Biochemist: The target is the Metanogen output domain-containing protein from Seinonella peptonophila, or possibly one domain of it: MNTFSLRNYDTLTIEILDTVVKHLGQQELKKILISMTESRVREWESRLLGLSLSEKIVALKEVYSTNDTFMEIEDTDDSLKLIEHNCPFYNIAMEQPILCSVTVSVLTRLLGYQVIREKSFQNGDERCVFRVLQDHPIDPDTYRFSEEHEPPKF

The starting design is a 69-residue minibinder: MRRSRRSYEDIIRLARRAAELARDSVSPFFVRFLLQLIEELIERADSEEVQEKLRRYARDFAEILRRSQ

Predicted complex (target, then binder):
């Protein structure tokens, strides 16, 4: 894995996002993220139709593998978690935390249950952990882009 | 109104540099993200000239993604 190339992309992407905010404003960036969320849901929604929650997660993990990311599924009696060991947007999300709202919103809508970021690099954790709240079903037809859920603070 | 083309000149310059770097990328995740972002910026640009420049780079990103499949 070439960490040198990944760093160059992170820096450039951060500069592009900062330039969008500087010249177009934060509200325009939000509109862009809403549109990107819709595009991602539209891309995958039909492929997941009729699948159980477990089947959807396996399908999404397979997509993540083909894009050279590492996602682990932790399914215990008490919780269902998606764990990203090598987040490709790590440095970008540190500078623009609203980017994680795209991932949370897409997962929530595709899985049909509220997803939250339980652990994150921004809070000093070793990895990002997305918890699927199976006691909080959502209606994917009425769910909208959800800006950042409050991260755990100590 | 006074949305000048200078507000997009910085974005265009950065998109060009991103396209140059994308030829060396080992991860399509970044290229896909940048393509989506540039496509949204094209729709919001207030100048046909800016749109044309951004479309050129969007085509570069799309081609890179096709080759990585």
């Amino acid at each position: 894995m070439n960490t040198f190339s990944l760093r160059n992309y992170d820096t450039l992407t951060i500069e592009i996002l900062d330039t969008v905010v500087k010249h177009l404003g934060q509200q325009e960036l939000k509109k862009i993220l809403i549109s990107m969320t819709e595009s991602r849901v539209r891309e995958w929604e039909s492929r997941l139709l009729g699948l159980s929650l477990s089947e959807k997660i396996v399908a999404l993990k397979e997509v993540y593998s083909t894009n050279d990311t590492f996602m682990e599924i932790e399914d215990t009696d008490d919780s269902l978690k998606l764990i990203e060991h090598n987040c490709p947007f790590y440095n970008i999300a540190m500078e623009q935390p609203i980017l994680c709202s795209v991932t949370v919103s897409v997962l929530t809508r595709l899985l049909g249950y509220q997803v939250i970021r339980e652990k994150s690099f921004q809070n000093g954790d070793e990895r990002c952990v997305f918890r699927v709240l199976q006691d909080h079903p959502i209606d994917p037809d009425t769910y909208r882009f959800s800006e950042e859920h409050e991260p755990p603070k100590f | 109104m006074r949305r000048s083309r200078r507000s997009y000149e910085d974005i265009i310059r950065l998109a060009r540099r991103a396209a140059e770097l994308a030829r060396d990328s080992v991860s399509p995740f970044f290229v896909r993200f940048l393509l989506q972002l540039i496509e949204e910026l094209i729709e919001r640009a207030d100048s046909e000239e800016v749109q044309e420049k951004l479309r050129r780079y969007a085509r570069d990103f799309a081609e890179i993604l096709r080759r990585s499949q």

How does it sit?

Structural biologist: Its first two helices lie against a mostly helical surface. In helix 1, binder L14 rests against target L12, E15 and I16. In helix 2, binder F29, F30 and F33 meet a largely hydrophobic patch including target Y9, M36, F89 and I92, and binder R44 pairs with target E28. Nothing here is measured: the structures and all effects on binding are model predictions.

Biochemist: What's the binding verdict on the binder replacements F33->A + E40->W?

Structural biologist: Unfavorable: much weaker predicted binding. Binder F33 nestles among target T13, M36, F89 and L99, while binder E40 touches target I32 and hydrogen-bonds to S35. The mutant cannot be placed reliably. Losing a large ring or adding a bulky one could each be responsible.

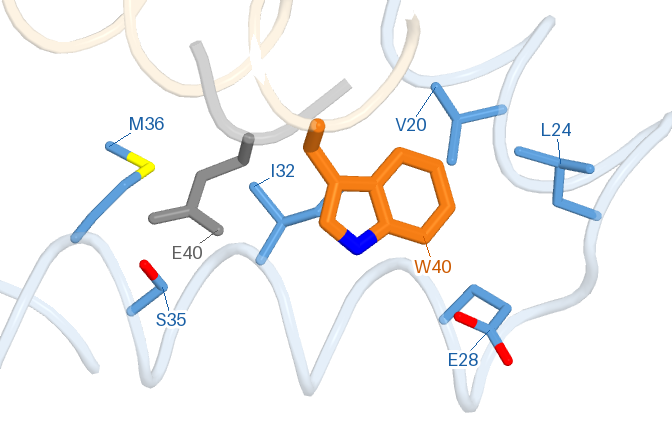
E40->W near target I32, S35 and M36, with the old side chain gray, the new one orange and target residues blue. Dashes in these pictures mark polar contacts in a single prediction; a bond that most other predictions lack is treated as absent in the text.

Biochemist: Claim: the M1->N mutant binds better than the starting design. Agree or disagree?

Structural biologist: Agree, it is predicted to bind better, and it becomes the working design. Neither residue at the binder's tip makes steady contact with the target, so the contacts don't explain the gain.

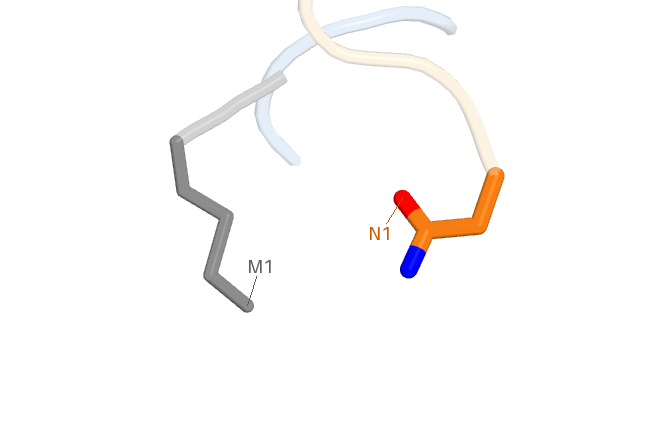
M1->N, with the old binder laid onto the new pose and no target residue close enough to draw.

Biochemist: Would R44->V disrupt binding?

Structural biologist: Yes, the model expects weaker binding. Binder R44 lies along target E28 and I32 and forms a salt bridge with E28. Valine has neither the reach nor the charge, which may be why the mutant's placement is uncertain.

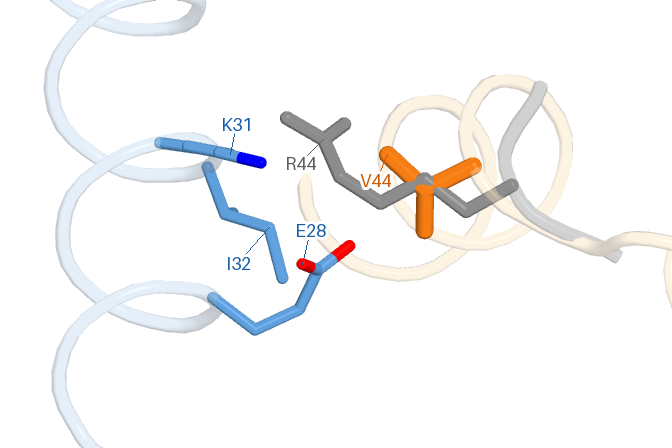
R44->V beside target E28, K31 and I32.

Biochemist: After I11->T, how well does this binder bind?

Structural biologist: Less well than before, by prediction. Binder I11 grazes target T19 and V20, whereas threonine brushes only T19. A smaller, more polar side chain may cover this edge less well, though the contacts are faint evidence.

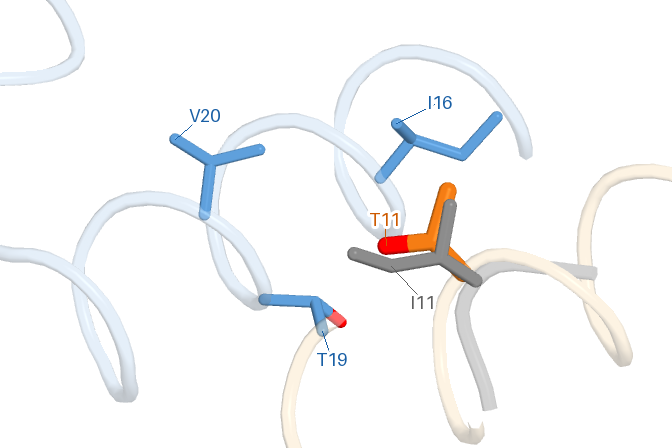
I11->T near target I16, T19 and V20.

Biochemist: What's F30->M + L34->A likely to do to binding?

Structural biologist: Likely diminish it, the model says. Binder F30 contacts target L6, Y9, D10 and I92. Methionine keeps Y9 and I92, adds a backbone hydrogen bond to Y9, and trades the others for P88 and F89. Binder A34 still touches target Y9, as leucine does. Less hydrophobic bulk around that tyrosine could matter, but the replacements aren't separated here.

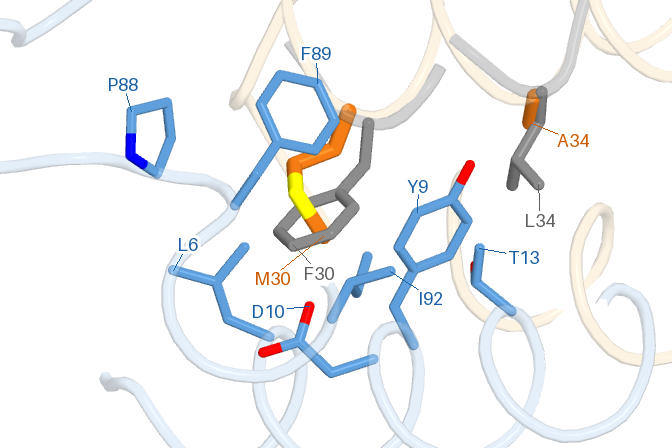
F30->M + L34->A among target L6, Y9, F89 and I92.

Biochemist: What's the verdict on Y8->A?

Structural biologist: Unfavorable: weaker computed binding. Binder Y8 only skims target L24, and alanine has no steady contact, although binder L37 gains one with target I16. The ring may shelter the interface's edge or support the binder's fold; so light a contact hardly settles it.

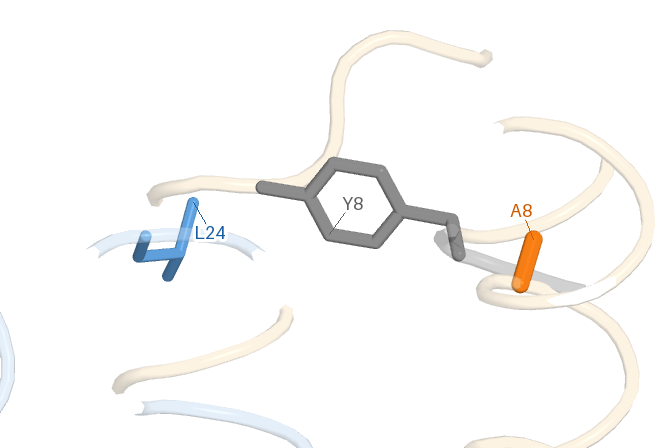
Y8->A near target L24.

Biochemist: Claim: the L21->I mutant beats the working design. Agree or disagree?

Structural biologist: Disagree; predicted binding is about equal, so leucine stays. Binder L21 touches target N8 and Y9, with a backbone hydrogen bond to Y9. Isoleucine retains just the packing against Y9, suggesting that a similarly sized hydrophobic side chain suffices.

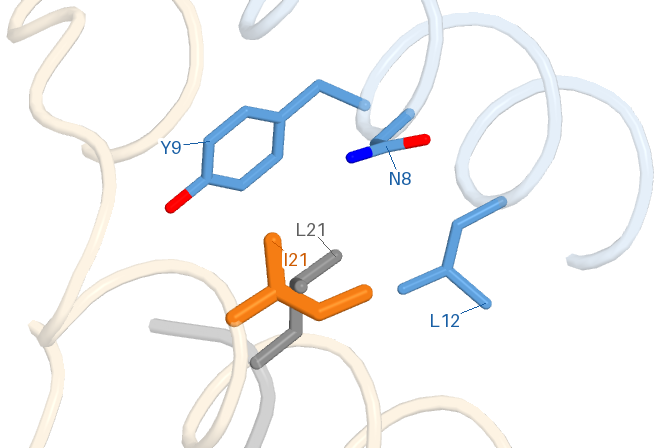
L21->I beside target N8, Y9 and L12.

Biochemist: Would R3->F disrupt binding?

Structural biologist: No, it enhances predicted binding and joins the working design. Binder R3 has no steady partner, but phenylalanine reaches target H23 and L24, plausible company for an aromatic ring. Farther away, binder S25 gains hydrogen bonds with target S5 and Y9, and binder V31 meets Y9, so the benefit may not be purely local.

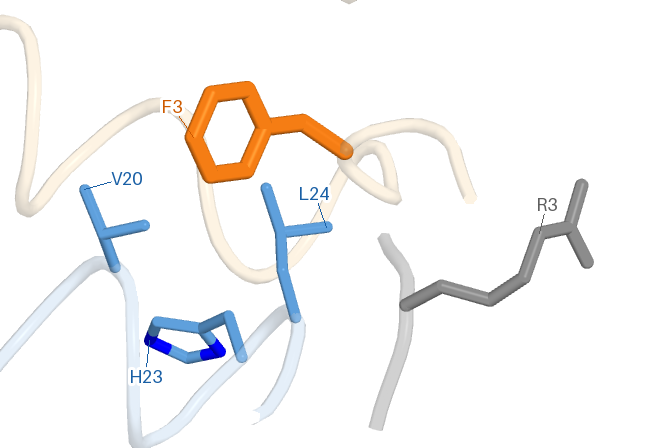
R3->F near target V20, H23 and L24, with the old binder laid onto the new pose.

Biochemist: After F30->M alone, how well does it bind?

Structural biologist: Probably less well, going by the model. Binder F30 now sits among target L6, Y9, P88, F89 and I92. Methionine keeps these except P88, but binder S25 loses its hydrogen bonds and binder S27 leaves target Y9. Despite a new hydrogen bond from binder Q36 to target R40, a flexible chain seems a poor substitute for the flat ring.

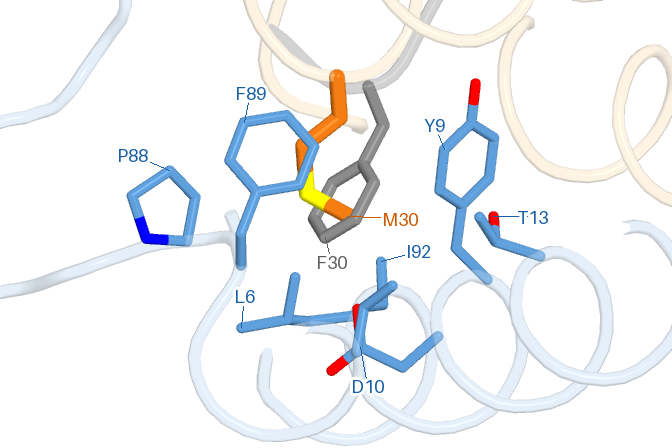
F30->M among target L6, Y9, P88, F89 and I92.

Biochemist: What's L37->N likely to do?

Structural biologist: Likely diminish binding greatly, as modelled. Binder L37 lies against target L17 and M36, and with asparagine no dependable arrangement emerges. An amide among those hydrophobic side chains would probably give up water without finding hydrogen-bond partners.

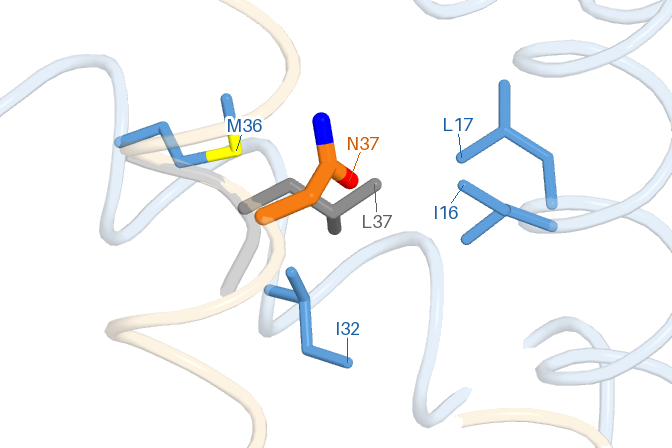
L37->N near target I16, L17, I32 and M36, with the mutant laid onto the earlier design's pose.

Biochemist: And the verdict on L14->A?

Structural biologist: Unfavorable: far weaker predicted binding. Binder L14 spans target L12, E15 and I16, while alanine reaches only I16. Binder L21, S27 and V31 also lose contact with target Y9, so this leucine may seat helix 1 and the loop beyond it.

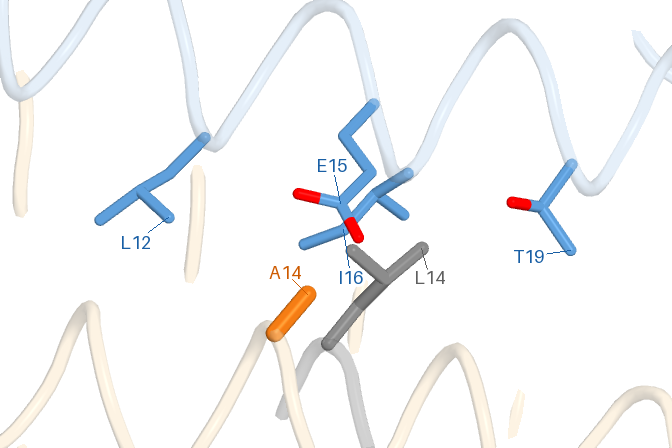
L14->A against target L12, E15, I16 and T19.

Biochemist: Claim: A18->L + E40->W improves on the working design. Agree or disagree?

Structural biologist: Disagree; it is predicted to bind much worse. Binder A18 sits against target L12, and binder E40 against target I32 and S35. With both enlarged, the model cannot settle on a complex, perhaps through crowding. Both mutants carrying W40 fare badly, which makes it suspect, but it never appears alone.

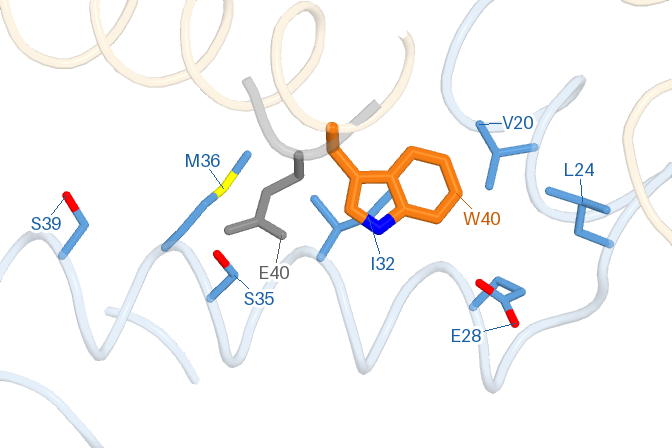
E40->W near target I32, S35, M36 and S39.

Biochemist: Would S25->F + S27->G + R32->A disrupt binding?

Structural biologist: Yes, predicted binding is badly disrupted. Binder S25 hydrogen-bonds to target S5 and, through backbone, Y9; phenylalanine offers only packing against S5, L6 and Y9. Binder S27 touches target Y9, whereas glycine just grazes D68. Alanine removes binder R32's salt bridge with target E43. Lost polar pairings and a floppier loop could both contribute.

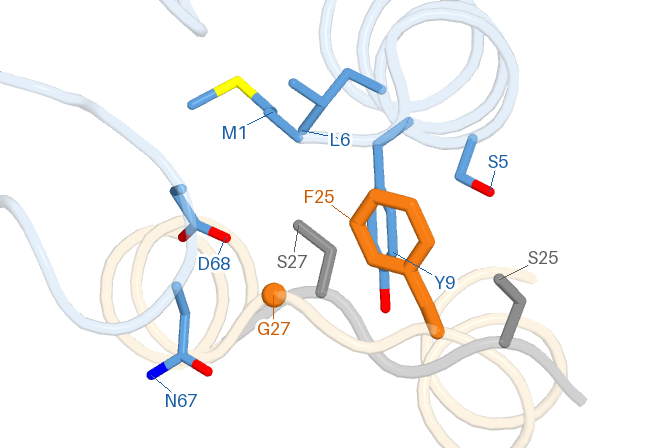
S25->F + S27->G near target S5, L6, Y9 and D68.

Biochemist: After L34->Y + Q36->K, how well does it bind?

Structural biologist: Better than before, by prediction, and both are carried forward. Binder L34 touches target Y9 and T13; tyrosine keeps those, reaches I16 and hydrogen-bonds to T13. Binder K36 lies against target M36, as glutamine does. Some contacts elsewhere shift or fade. Tyrosine's combination of ring and hydroxyl is an attractive explanation, but the credit belongs to the pair.

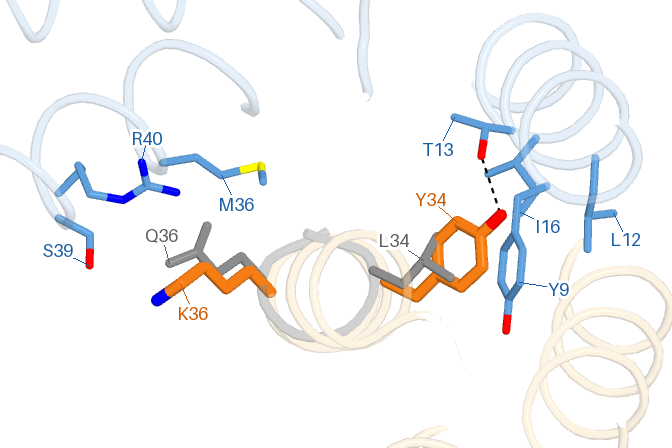
L34->Y + Q36->K near target Y9, T13, I16 and M36.

Biochemist: What's S25->A + Y34->L likely to do?

Structural biologist: Likely diminish it sharply, the model says. At binder position 25, hydrogen bonds with target S5 and Y9 give way to simple contact with Y9. At binder position 34, leucine keeps target Y9 but loses I16 and T13, hydrogen bond included. Binder S27 also lets go of Y9. Both replacements remove a bonding hydroxyl, and either could matter.

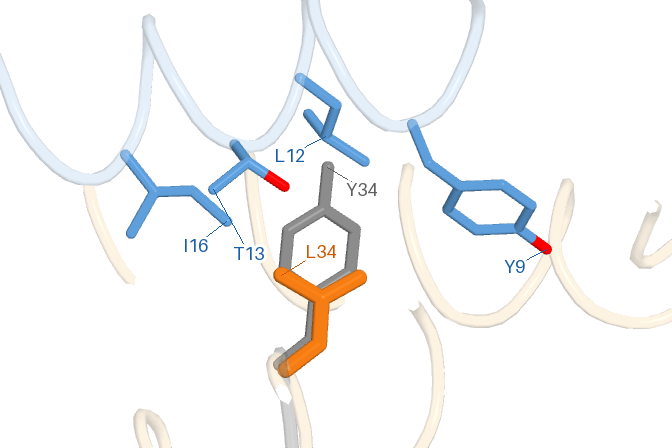
Y34->L beside target Y9, L12, T13 and I16.

Biochemist: What's the verdict on S25->N + V26->Y + E40->P?

Structural biologist: Favorable: stronger predicted binding, so all three enter the working design. Binder N25 preserves serine's hydrogen bonds and adds packing against target S5. Binder Y26, like valine, only brushes target M1 and Y9. Binder P40 keeps target I32 but loses the hydrogen bond to S35, while binder K36 gains a salt bridge with target E43. Proline usually strains a helix, yet seems tolerated here. No replacement can be singled out.

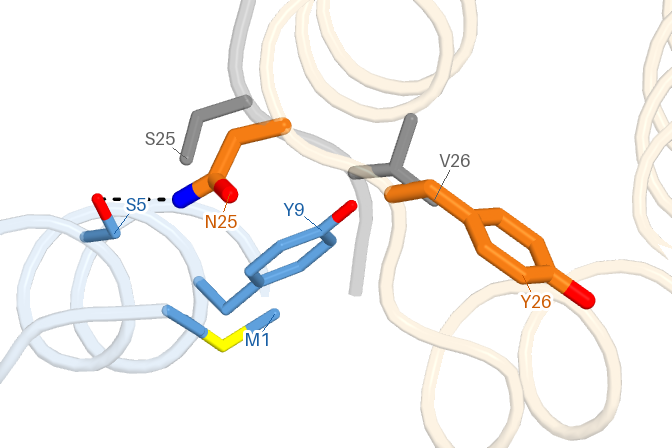
S25->N + V26->Y near target M1, S5 and Y9.

Biochemist: Claim: L21->W + F33->Y makes a better binder. Agree or disagree?

Structural biologist: Disagree; computed binding is far worse. Binder W21 keeps target Y9 but trades N8 for L12. Binder Y33 keeps target M36, F89 and L99 but loses T13. Despite gains elsewhere, binder N25 and S27 lose their backbone hydrogen bonds with target Y9. Tryptophan may displace the loop, or the added hydroxyl may suit its greasy pocket poorly.

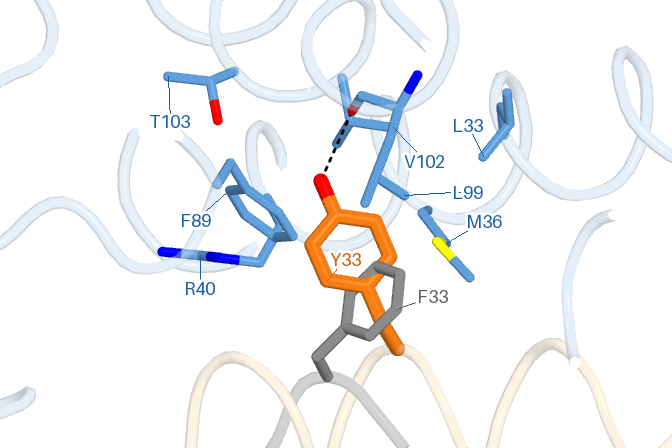
F33->Y among target M36, F89 and L99.

Biochemist: Would D10->E + R44->E disrupt binding?

Structural biologist: Yes, it is expected to weaken. Binder D10 skims target T19, and the longer glutamate rests against it and hydrogen-bonds to H23. But binder E44 puts a negative charge beside target E28, replacing a salt bridge, and loses I32. The bridge from binder K36 to target E43 goes too. Repulsion is plausible, and the valine result also argues for keeping arginine.

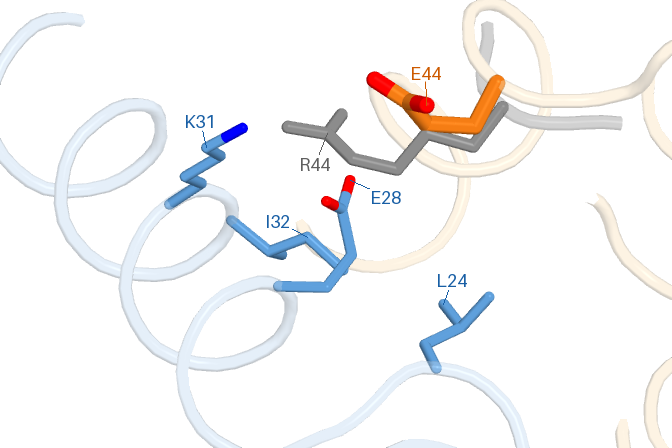
R44->E beside target E28, K31 and I32.

Biochemist: After F3->M + A18->R + V31->P, how well does it bind?

Structural biologist: Much less well, by prediction. Beforehand, binder F3, A18 and V31 make only glancing contact with target H23, L12 and Y9, respectively. The mutant has no trustworthy placement. Arginine might crowd the interface or proline distort helix 2, but these contacts cannot assign blame.

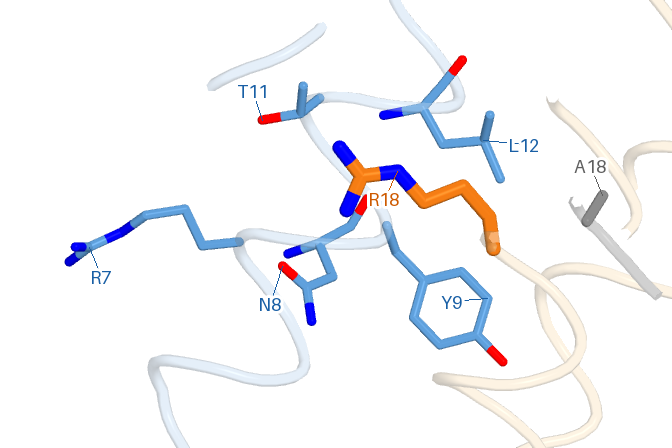
A18->R near target N8, Y9 and L12, with the mutant laid onto the earlier design's pose.

Biochemist: Which design comes out best overall?

Structural biologist: The one carrying M1->N + R3->F + S25->N + V26->Y + L34->Y + Q36->K + E40->P. It is predicted to bind far better than the start, with a confidently modelled interface: NRFSRRSYEDIIRLARRAAELARDNYSPFFVRFYLKLIEPLIERADSEEVQEKLRRYARDFAEILRRSQ

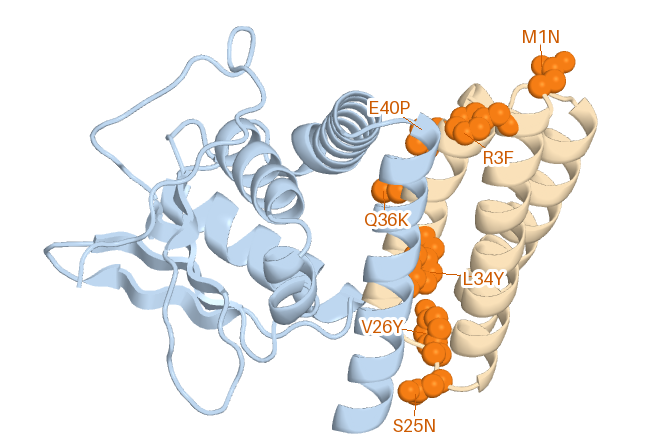
The whole final complex, with the target pale blue, the binder pale orange and side chains that differ from the start as orange spheres.

Biochemist: So what does this target want from a binder?

Structural biologist: The predictions favor a hydrophobic center. Single replacements support leucine at binder position 14, against target E15 and I16; leucine at 37, against target M36; and phenylalanine at 30, against target Y9, P88 and I92. Binder position 21 accepts leucine or isoleucine. Evidence from combined replacements favors phenylalanine at binder 33, by target M36, F89 and L99, and tyrosine at binder 34, hydrogen-bonding to target T13.

Around that center, they favor a small polar residue at binder 25 for target S5, a loop that hydrogen-bonds with target Y9, and positive charges facing the acids: binder R44 for target E28 and, less certainly, binder K36 for target E43. Binder F3, Y8 and I11 are worth keeping despite their light contacts.

They disfavor shrinking the central hydrophobic side chains or making them polar. From combined mutants alone, they also warn against an acid at binder 44, large residues at 18, and tryptophan at 21 or 40.